# Fitting a minibinder to the strands of a Pontibacillus VOC protein

A greasy leucine sits on a β-strand of our target, a VOC domain-containing protein from Pontibacillus, and two helices of a 78-residue minibinder close around it. Nearby lie a patch of phenylalanines and a cluster of polar and charged side chains.

Target sequence (possibly one domain of the protein): MKFHHVGIHVKDLERSYQFYNEYFGFEAGARFTLGDESILFLEKGEVRLEVFANESQPLQTENHLCLQVDHLDNVMIELKQKGLFPKEGPIVVGNGWKTVFFEGPDQEVIELLEAKR

Starting binder: SRREREERAAAFARRMIVGIREFIRDARAGRGPTIEEIRGVIIFAGLQMERIADFPRLYRQFATLRQQLQAVLARMEQ

Predicted structure:
């Protein structure tokens, strides 16, 4: 399994940073502008999330990110205490893996996956 | 679908070419990009290349842009 990097298109970089920092502990990395696109990297361990905002092109995104976690039940308890509730699941999938889905501030699908060891 | 995801990645990457060229132009002119920002764009270009591997002309365009950014970075770090 390689580095997990994913790009999401959002309306507001700061709102997304606050969400992913608050709920998932991402920290801000590189930030730069390419034409009309503002890009922020958010990083946690080996995971890099690319966050894109474009003032000139209202966005059509279908963002789905999957984050592998060690102890899904513990993470769900912490998220519930912070006020974030699942959109779907938890679901046990083939070979005993567990998954749950949350919704981000720009309607991105956030899947948390606990792989069976 | 996987095909739709790949087409969206290619469309985004095509839009970003113009912005990266402008970024390189500004960096060569000493106009604003910091070393950290250039490193960020190098990483960004590499990430786009991973997503557009099935679009060889677009892949080569990004490879060239990344090489140009690496050359600018090397010059600034002298």

Nothing here is measured at the bench: every structure is computed, and each effect is judged by how a prediction rates the interface.

That leucine is target L34. At the start, binder M16, I20 and F23 meet it from helix 1, and V41 and F44 from helix 2. Further along, helix 2 runs past target H5, R48 and E50. Both chains have an E37 and an E50, so watch whose is meant. Mutations are always in the binder, and each design is built on and compared with the template, the best design so far.

## 1. F12->N/I43->E/L47->Y/R51->S

With these four mutations, predicted affinity falls steeply. In the template, F12 rests on target H9, E37 and F52, I43 on target F41 and R48, and L47 on target H5 and E50, while R51 forms a salt bridge with that same glutamate. The variant has no reliable docked position. Two hydrophobic side chains turn polar, another grows and a positive charge disappears, so the blame cannot be assigned to any one.

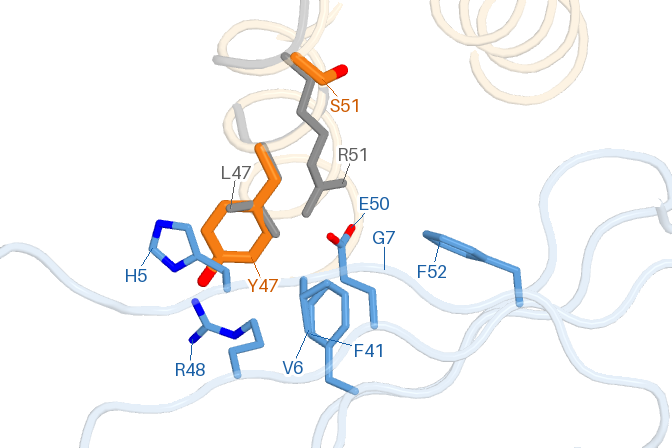
L47->Y and R51->S laid onto the template's pose near target H5, R48 and E50, with old side chains in gray, new ones in orange and target residues in blue. Throughout, dashed lines are the polar contacts of just the one model drawn; only those that persist from model to model count as bonds in the text.

## 2. F44->L

Leucine at position 44 underperforms badly in silico. F44 projects from helix 2 into the hydrophobic patch of target F32, L34 and F52, and without it the model cannot place the binder with confidence. Leucine is greasy too, but it is smaller and has no flat ring, so it probably cannot span the patch.

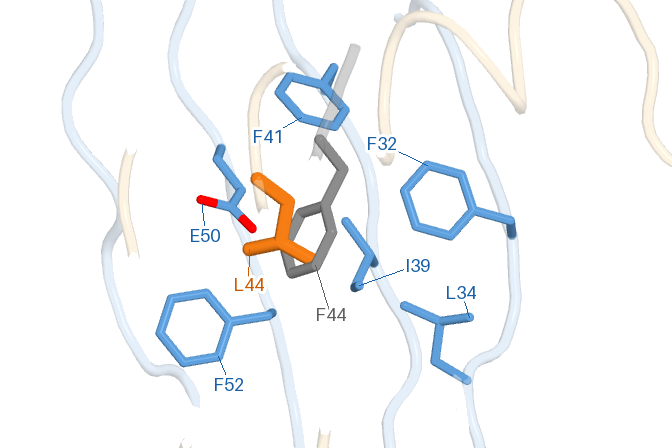
F44->L among target F32, L34, I39 and F52.

## 3. I43->L

Predicted binding is essentially unchanged by I43->L. The leucine lies against target F41 and R48 just as the isoleucine does. These side chains have the same size and differ in where they branch, a detail this spot on helix 2 seems to tolerate. The template keeps I43.

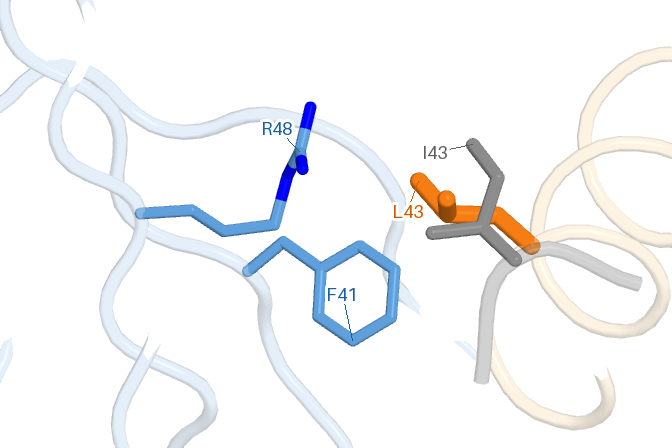
I43->L beside target F41 and R48.

## 4. F44->W

The F44->W design comes out behind in the prediction. Tryptophan keeps the contacts with target F32, L34 and F52 and also reaches target F41, which binder L47 now touches too. Meanwhile, the salt bridge from binder R8 to target E62 is lost. Touching more residues does not guarantee a better fit: the double ring may be too bulky to sit as neatly as phenylalanine.

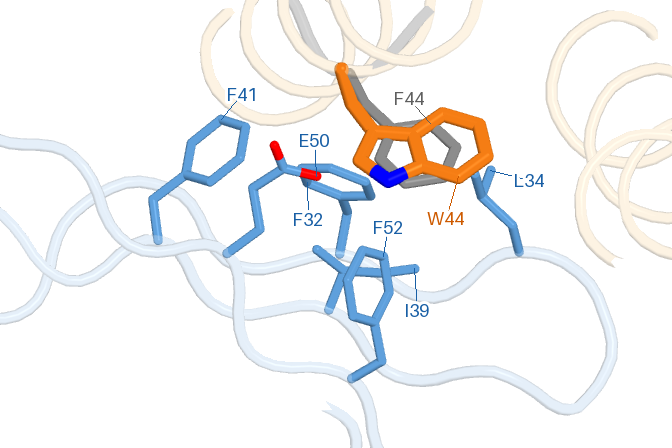
F44->W with target F32, L34, F41 and F52.

## 5. L47->I

Swapping L47 for isoleucine leaves predicted affinity about level. Either side chain leans on target H5 and E50 from helix 2. Two polar links drop out elsewhere, the salt bridge from binder R8 to target E62 and the hydrogen bond from binder Q48 to target E50, which suggests that neither contributes much. L47 stays for the next design.

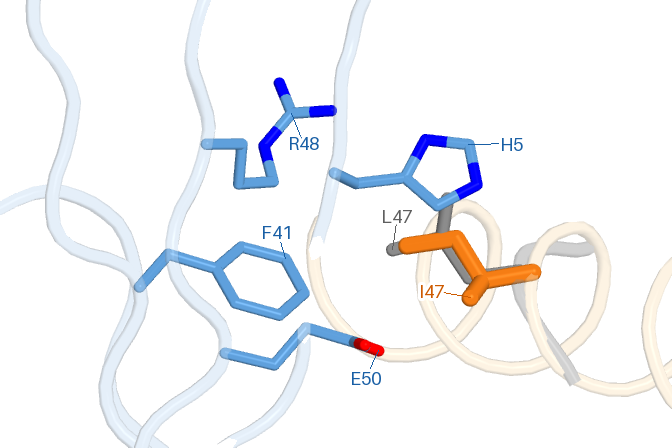
L47->I next to target H5 and E50.

## 6. I43->E

Predicted binding is reduced by I43->E. The glutamate still touches target F41, and it replaces isoleucine's packing against target R48 with a salt bridge. That sounds attractive, but a charged group must shed water to enter an interface. With isoleucine and leucine performing alike here, the likely lesson is that nonpolar cover for F41 and the arginine's stalk is worth more than the ion pair.

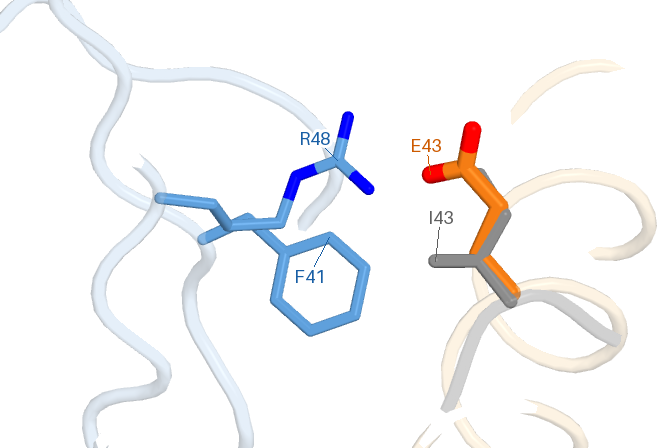
I43->E facing target F41 and R48.

## 7. R15->S

R15->S sends predicted affinity sharply down. The arginine reaches from helix 1 to form a salt bridge with target E37, a residue that binder F12 and M16 also pack against. Serine has neither the length nor the charge to do this, and no dependable complex emerges. This particular ion pair may help hold helix 1 in register.

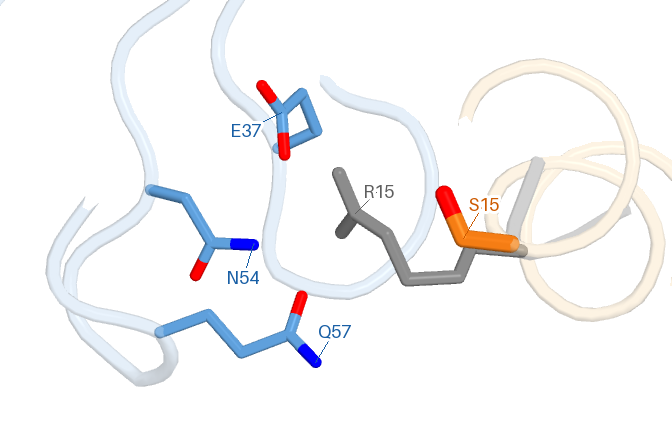
R15->S overlaid on the template's pose, with target E37, N54 and Q57.

## 8. G19->Y

Tyrosine in place of G19 comes out far behind in the prediction. The glycine, on helix 1, only grazes target L34 and G35, and the variant's placement is too uncertain to read contacts from. A plausible explanation is that the helix passes too close to the target here to leave room for a large ring.

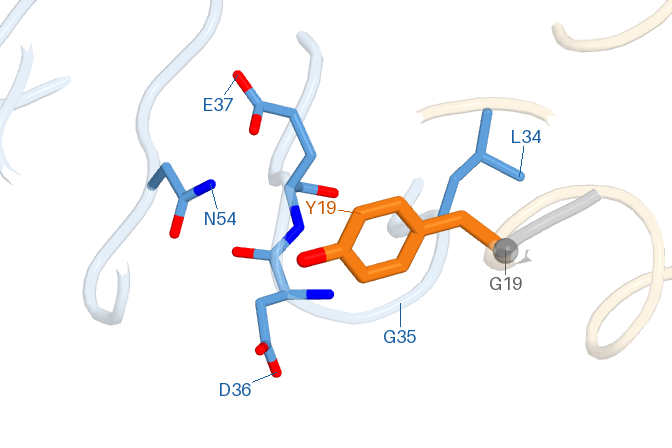
G19->Y set onto the template's pose by target L34 and G35.

## 9. E22->D

In silico, E22->D performs much like the template. E22 sits on helix 1 at the fringe of the interface, brushing target G35. The shorter aspartate keeps the charge and makes no lasting contact, so that light touch appears dispensable. The mutation is not carried forward.

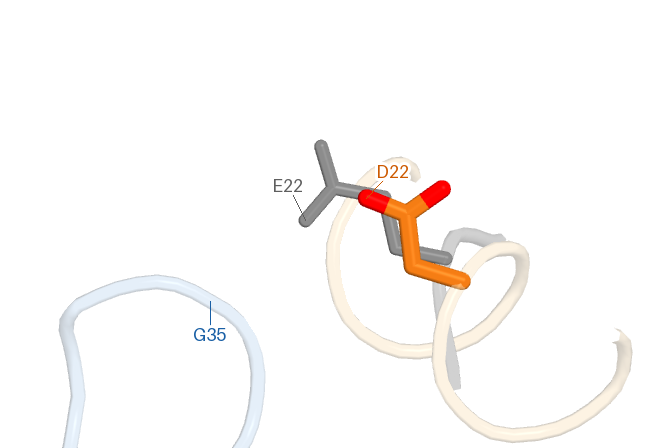
E22->D near target G35.

## 10. F12->I

Predicted binding is greatly reduced when F12 becomes isoleucine. The phenylalanine ring on helix 1 lies against target H9, E37 and F52, and the model finds no convincing pose for its replacement. As at position 44, hydrophobicity alone seems insufficient. A short, branched side chain probably cannot match a broad ring against the target's histidine and phenylalanine.

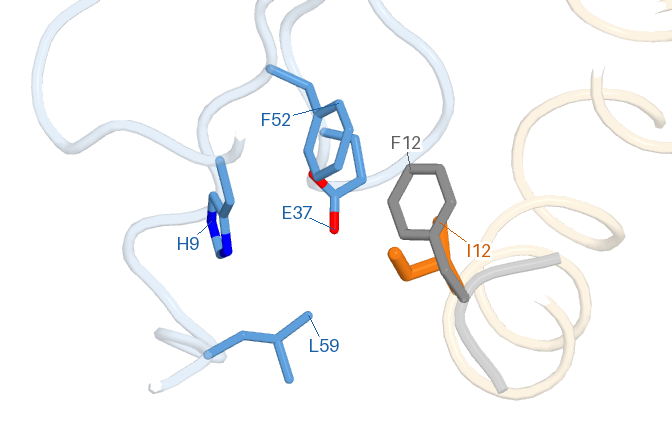
F12->I with target H9, E37 and F52.

## 11. L47->E

The L47->E design underperforms by a wide margin in silico. Leucine's packing on target H5 and E50 gives way to an unresolved binding mode. Glutamate may reach just far enough to put its charge awkwardly against target E50. Positive target R48 is also nearby, however, and without a trustworthy pose the geometry remains a guess.

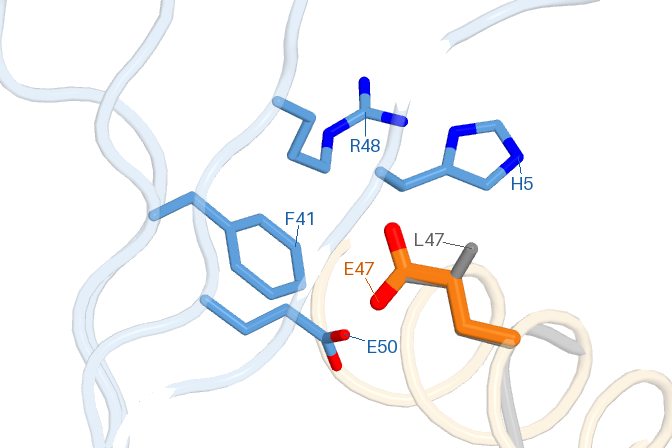
L47->E superimposed on the template's pose among target H5, R48 and E50.

## 12. F12->Q/V41->Y/I43->V/F44->Q

Together these mutations bring a large fall in predicted affinity. Both interface rings, F12 and F44, become polar glutamines. V41, which nestles against target F32 and L34, grows into a tyrosine, and I43 shrinks beside target F41 and R48. The binder no longer docks convincingly. Losing the rings could be enough, given designs 2 and 10, so we learn little about Y41 or V43.

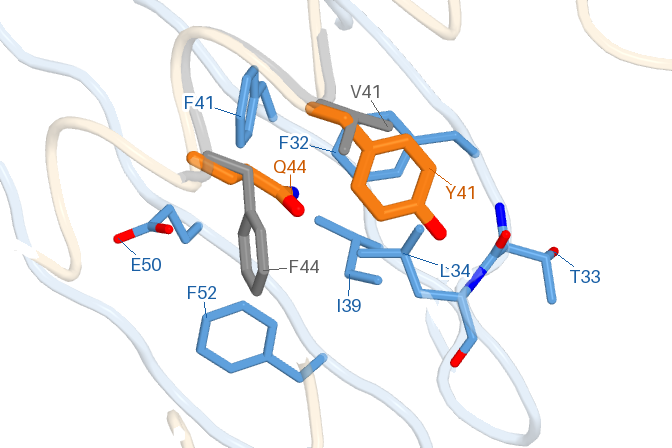
F44->Q and V41->Y placed on the template's pose, with target F32, L34 and F52.

## 13. R57->D

R57->D outperforms the template in silico. Position 57 is on helix 3, and neither arginine nor aspartate makes steady contact with the target. Elsewhere, binder F44 adds target I39 to its partners, while binder Q48 loses its hydrogen bond to target E50. The contacts offer no direct explanation, though reversing a charge on this arginine-rich binder might subtly alter how its helices settle. This design becomes the template.

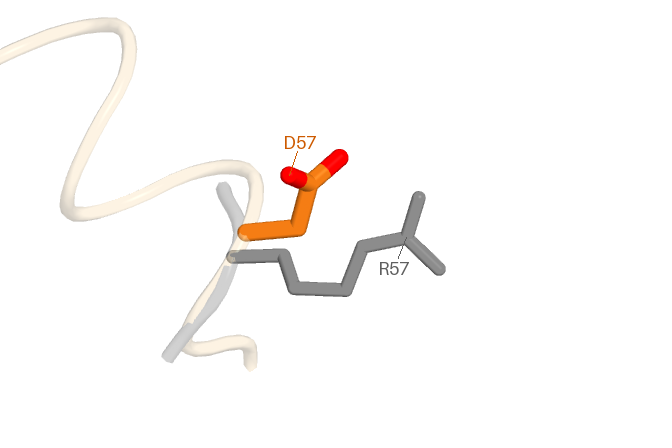
R57->D, with no target residue close enough to be drawn.

## 14. G19->A/L47->D/D54->A/Y59->R

Predicted binding is improved by this set of four. On helix 1, A19 packs against target L34, which glycine only grazed. A methyl group plausibly fits where tyrosine seemed too large, and alanine also favors a helix more than glycine does.

On helix 2, D47 keeps leucine's contacts with target H5 and E50 and adds a salt bridge to target R48, although it sits close to the like charge of target E50. Being shorter than the glutamate of design 11, it may place its charge more comfortably. Binder E50 and R51 both hydrogen bond to target H5 in this model, and binder E50 packs against it as well.

Position 54, in a loop, and position 59, on helix 3, have no stable target contact before or after. The gain cannot be credited to any single mutation, and all four pass into the new template.

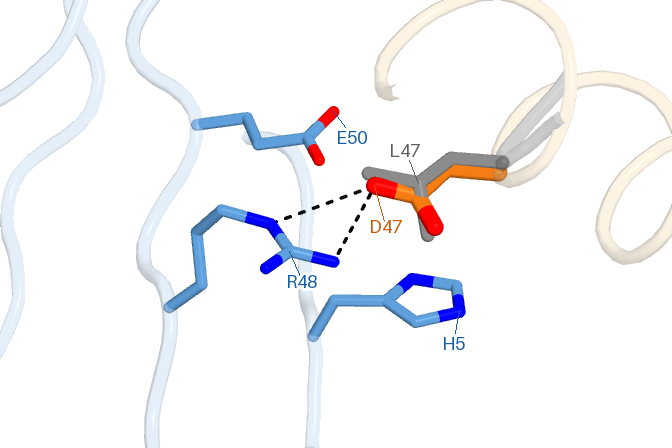
L47->D with target H5, R48 and E50.

## 15. R51->I

With R51->I, predicted affinity falls. In the template this helix 2 arginine packs against target H5, hydrogen bonds to it and forms a salt bridge with target E50. Isoleucine keeps none of these contacts. The position appears to need a long side chain with a positive, hydrogen-bonding tip.

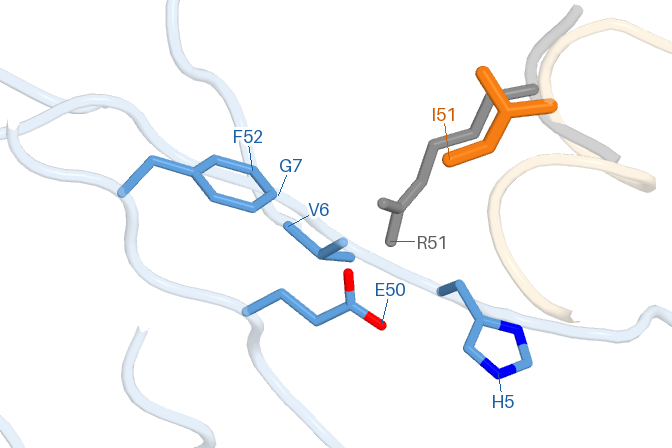
R51->I near target H5 and E50.

## 16. I20->E/G40->N/F44->V/R51->Q

This combination lands far behind the template in the prediction. I20->E brings a charge to a spot that packs on target L34, and G40->N adds a side chain where helix 2 skims target A30, F32 and F41. F44->V removes the ring from the hydrophobic patch, and R51->Q removes the charge paired with target E50. No credible pose remains. Earlier designs make positions 44 and 51 suspects, but the four effects cannot be separated.

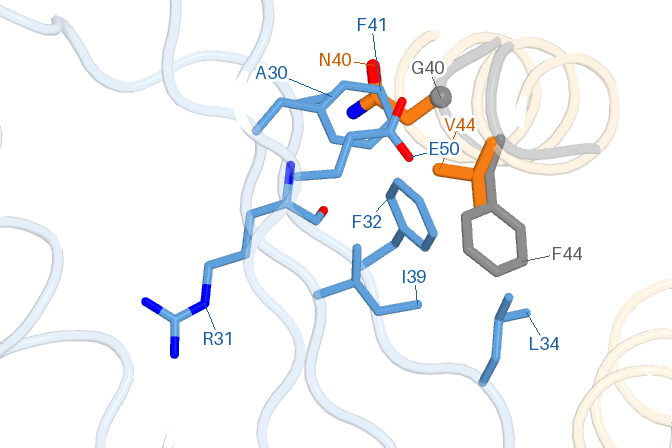
F44->V and G40->N laid onto the template's pose, with target A30, F32, L34 and F41.

## 17. E50->M

Methionine at binder position 50 underperforms in silico. The template's glutamate, on helix 2, forms a salt bridge with target K2 and both packs against and hydrogen bonds to target H5. Methionine preserves only the packing. The lost polar interactions are the likely cost, since a side chain of similar length does not make up for them.

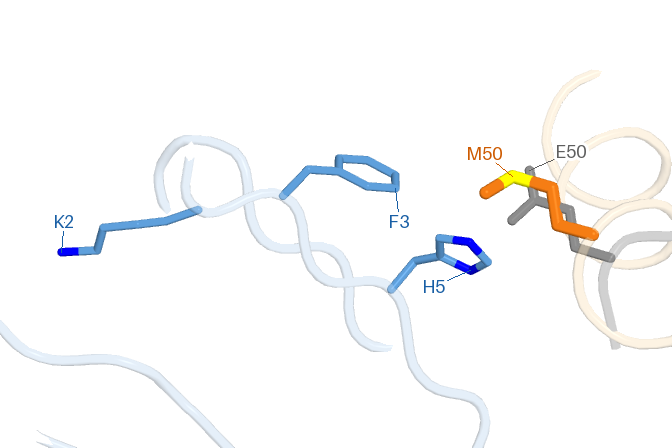
Binder E50->M beside target K2 and H5.

## 18. R8->Q/I20->V/I43->E/D47->L

Predicted affinity drops heavily with these four mutations. On helix 1, position 8 has no steady target contact either way, and V20 still packs on target L34. E43 touches target F41 and forms a salt bridge with target R48, while the restored L47 keeps its packing on target H5 and E50 but gives up aspartate's bridge to R48.

Around target H5, binder E50 loses its packing and R51 its hydrogen bond, although binder R15 gains a hydrogen bond to target Q57. I43->E is unfavorable alone in design 6 and probably contributes here, perhaps compounded by the looser hold on H5. The template is kept.

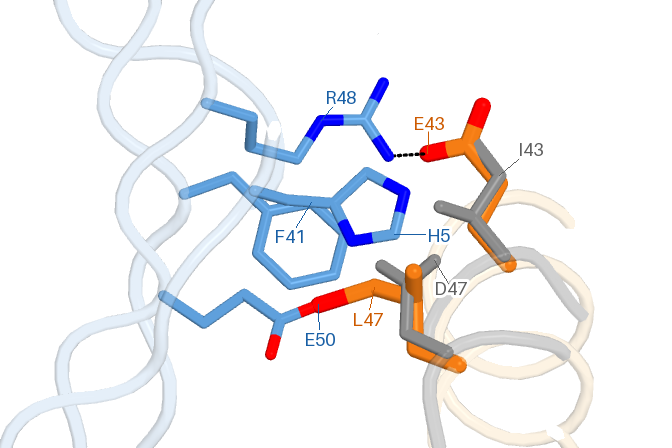
D47->L and I43->E with target H5, F41, R48 and E50.

## What this target wants

The best design overall is design 14, which carries G19->A/L47->D/D54->A/R57->D/Y59->R relative to the start. It comes out far ahead of the starting binder in the prediction, with a confidently modelled interface.

Final binder: SRREREERAAAFARRMIVAIREFIRDARAGRGPTIEEIRGVIIFAGDQMERIAAFPDLRRQFATLRQQLQAVLARMEQ

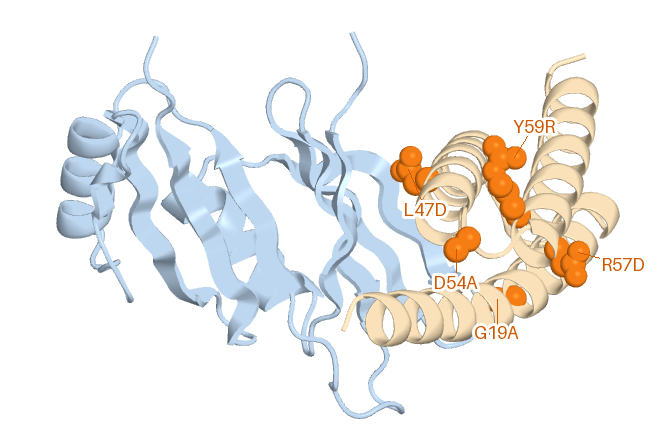
The whole final complex, with the target in pale blue, the binder in pale orange and side chains that differ from the start as orange spheres.

The predictions favor a hydrophobic center built on two binder phenylalanines: F12 against target H9, E37 and F52, and F44 against target F32, L34, I39 and F52. Binder M16, A19, I20, F23 and V41 complete the cover around target L34. Position 43 does best with isoleucine or leucine over target F41 and R48.

Around that center, the models favor specific polar partners: binder R15 for target E37, binder R51 for target H5 and E50, and binder E50 for target K2 and H5. Position 47 accepts leucine or isoleucine, and aspartate there pairs with target R48 in the best design, though it is never tested alone. Aspartate at 57 is also favored, despite lying off the interface.

The changes to avoid, by these predictions, are aliphatic replacements for either phenylalanine, tryptophan at 44, a bulky ring at 19, glutamate at 43 or 47, and uncharged substitutes at binder positions 15, 50 and 51.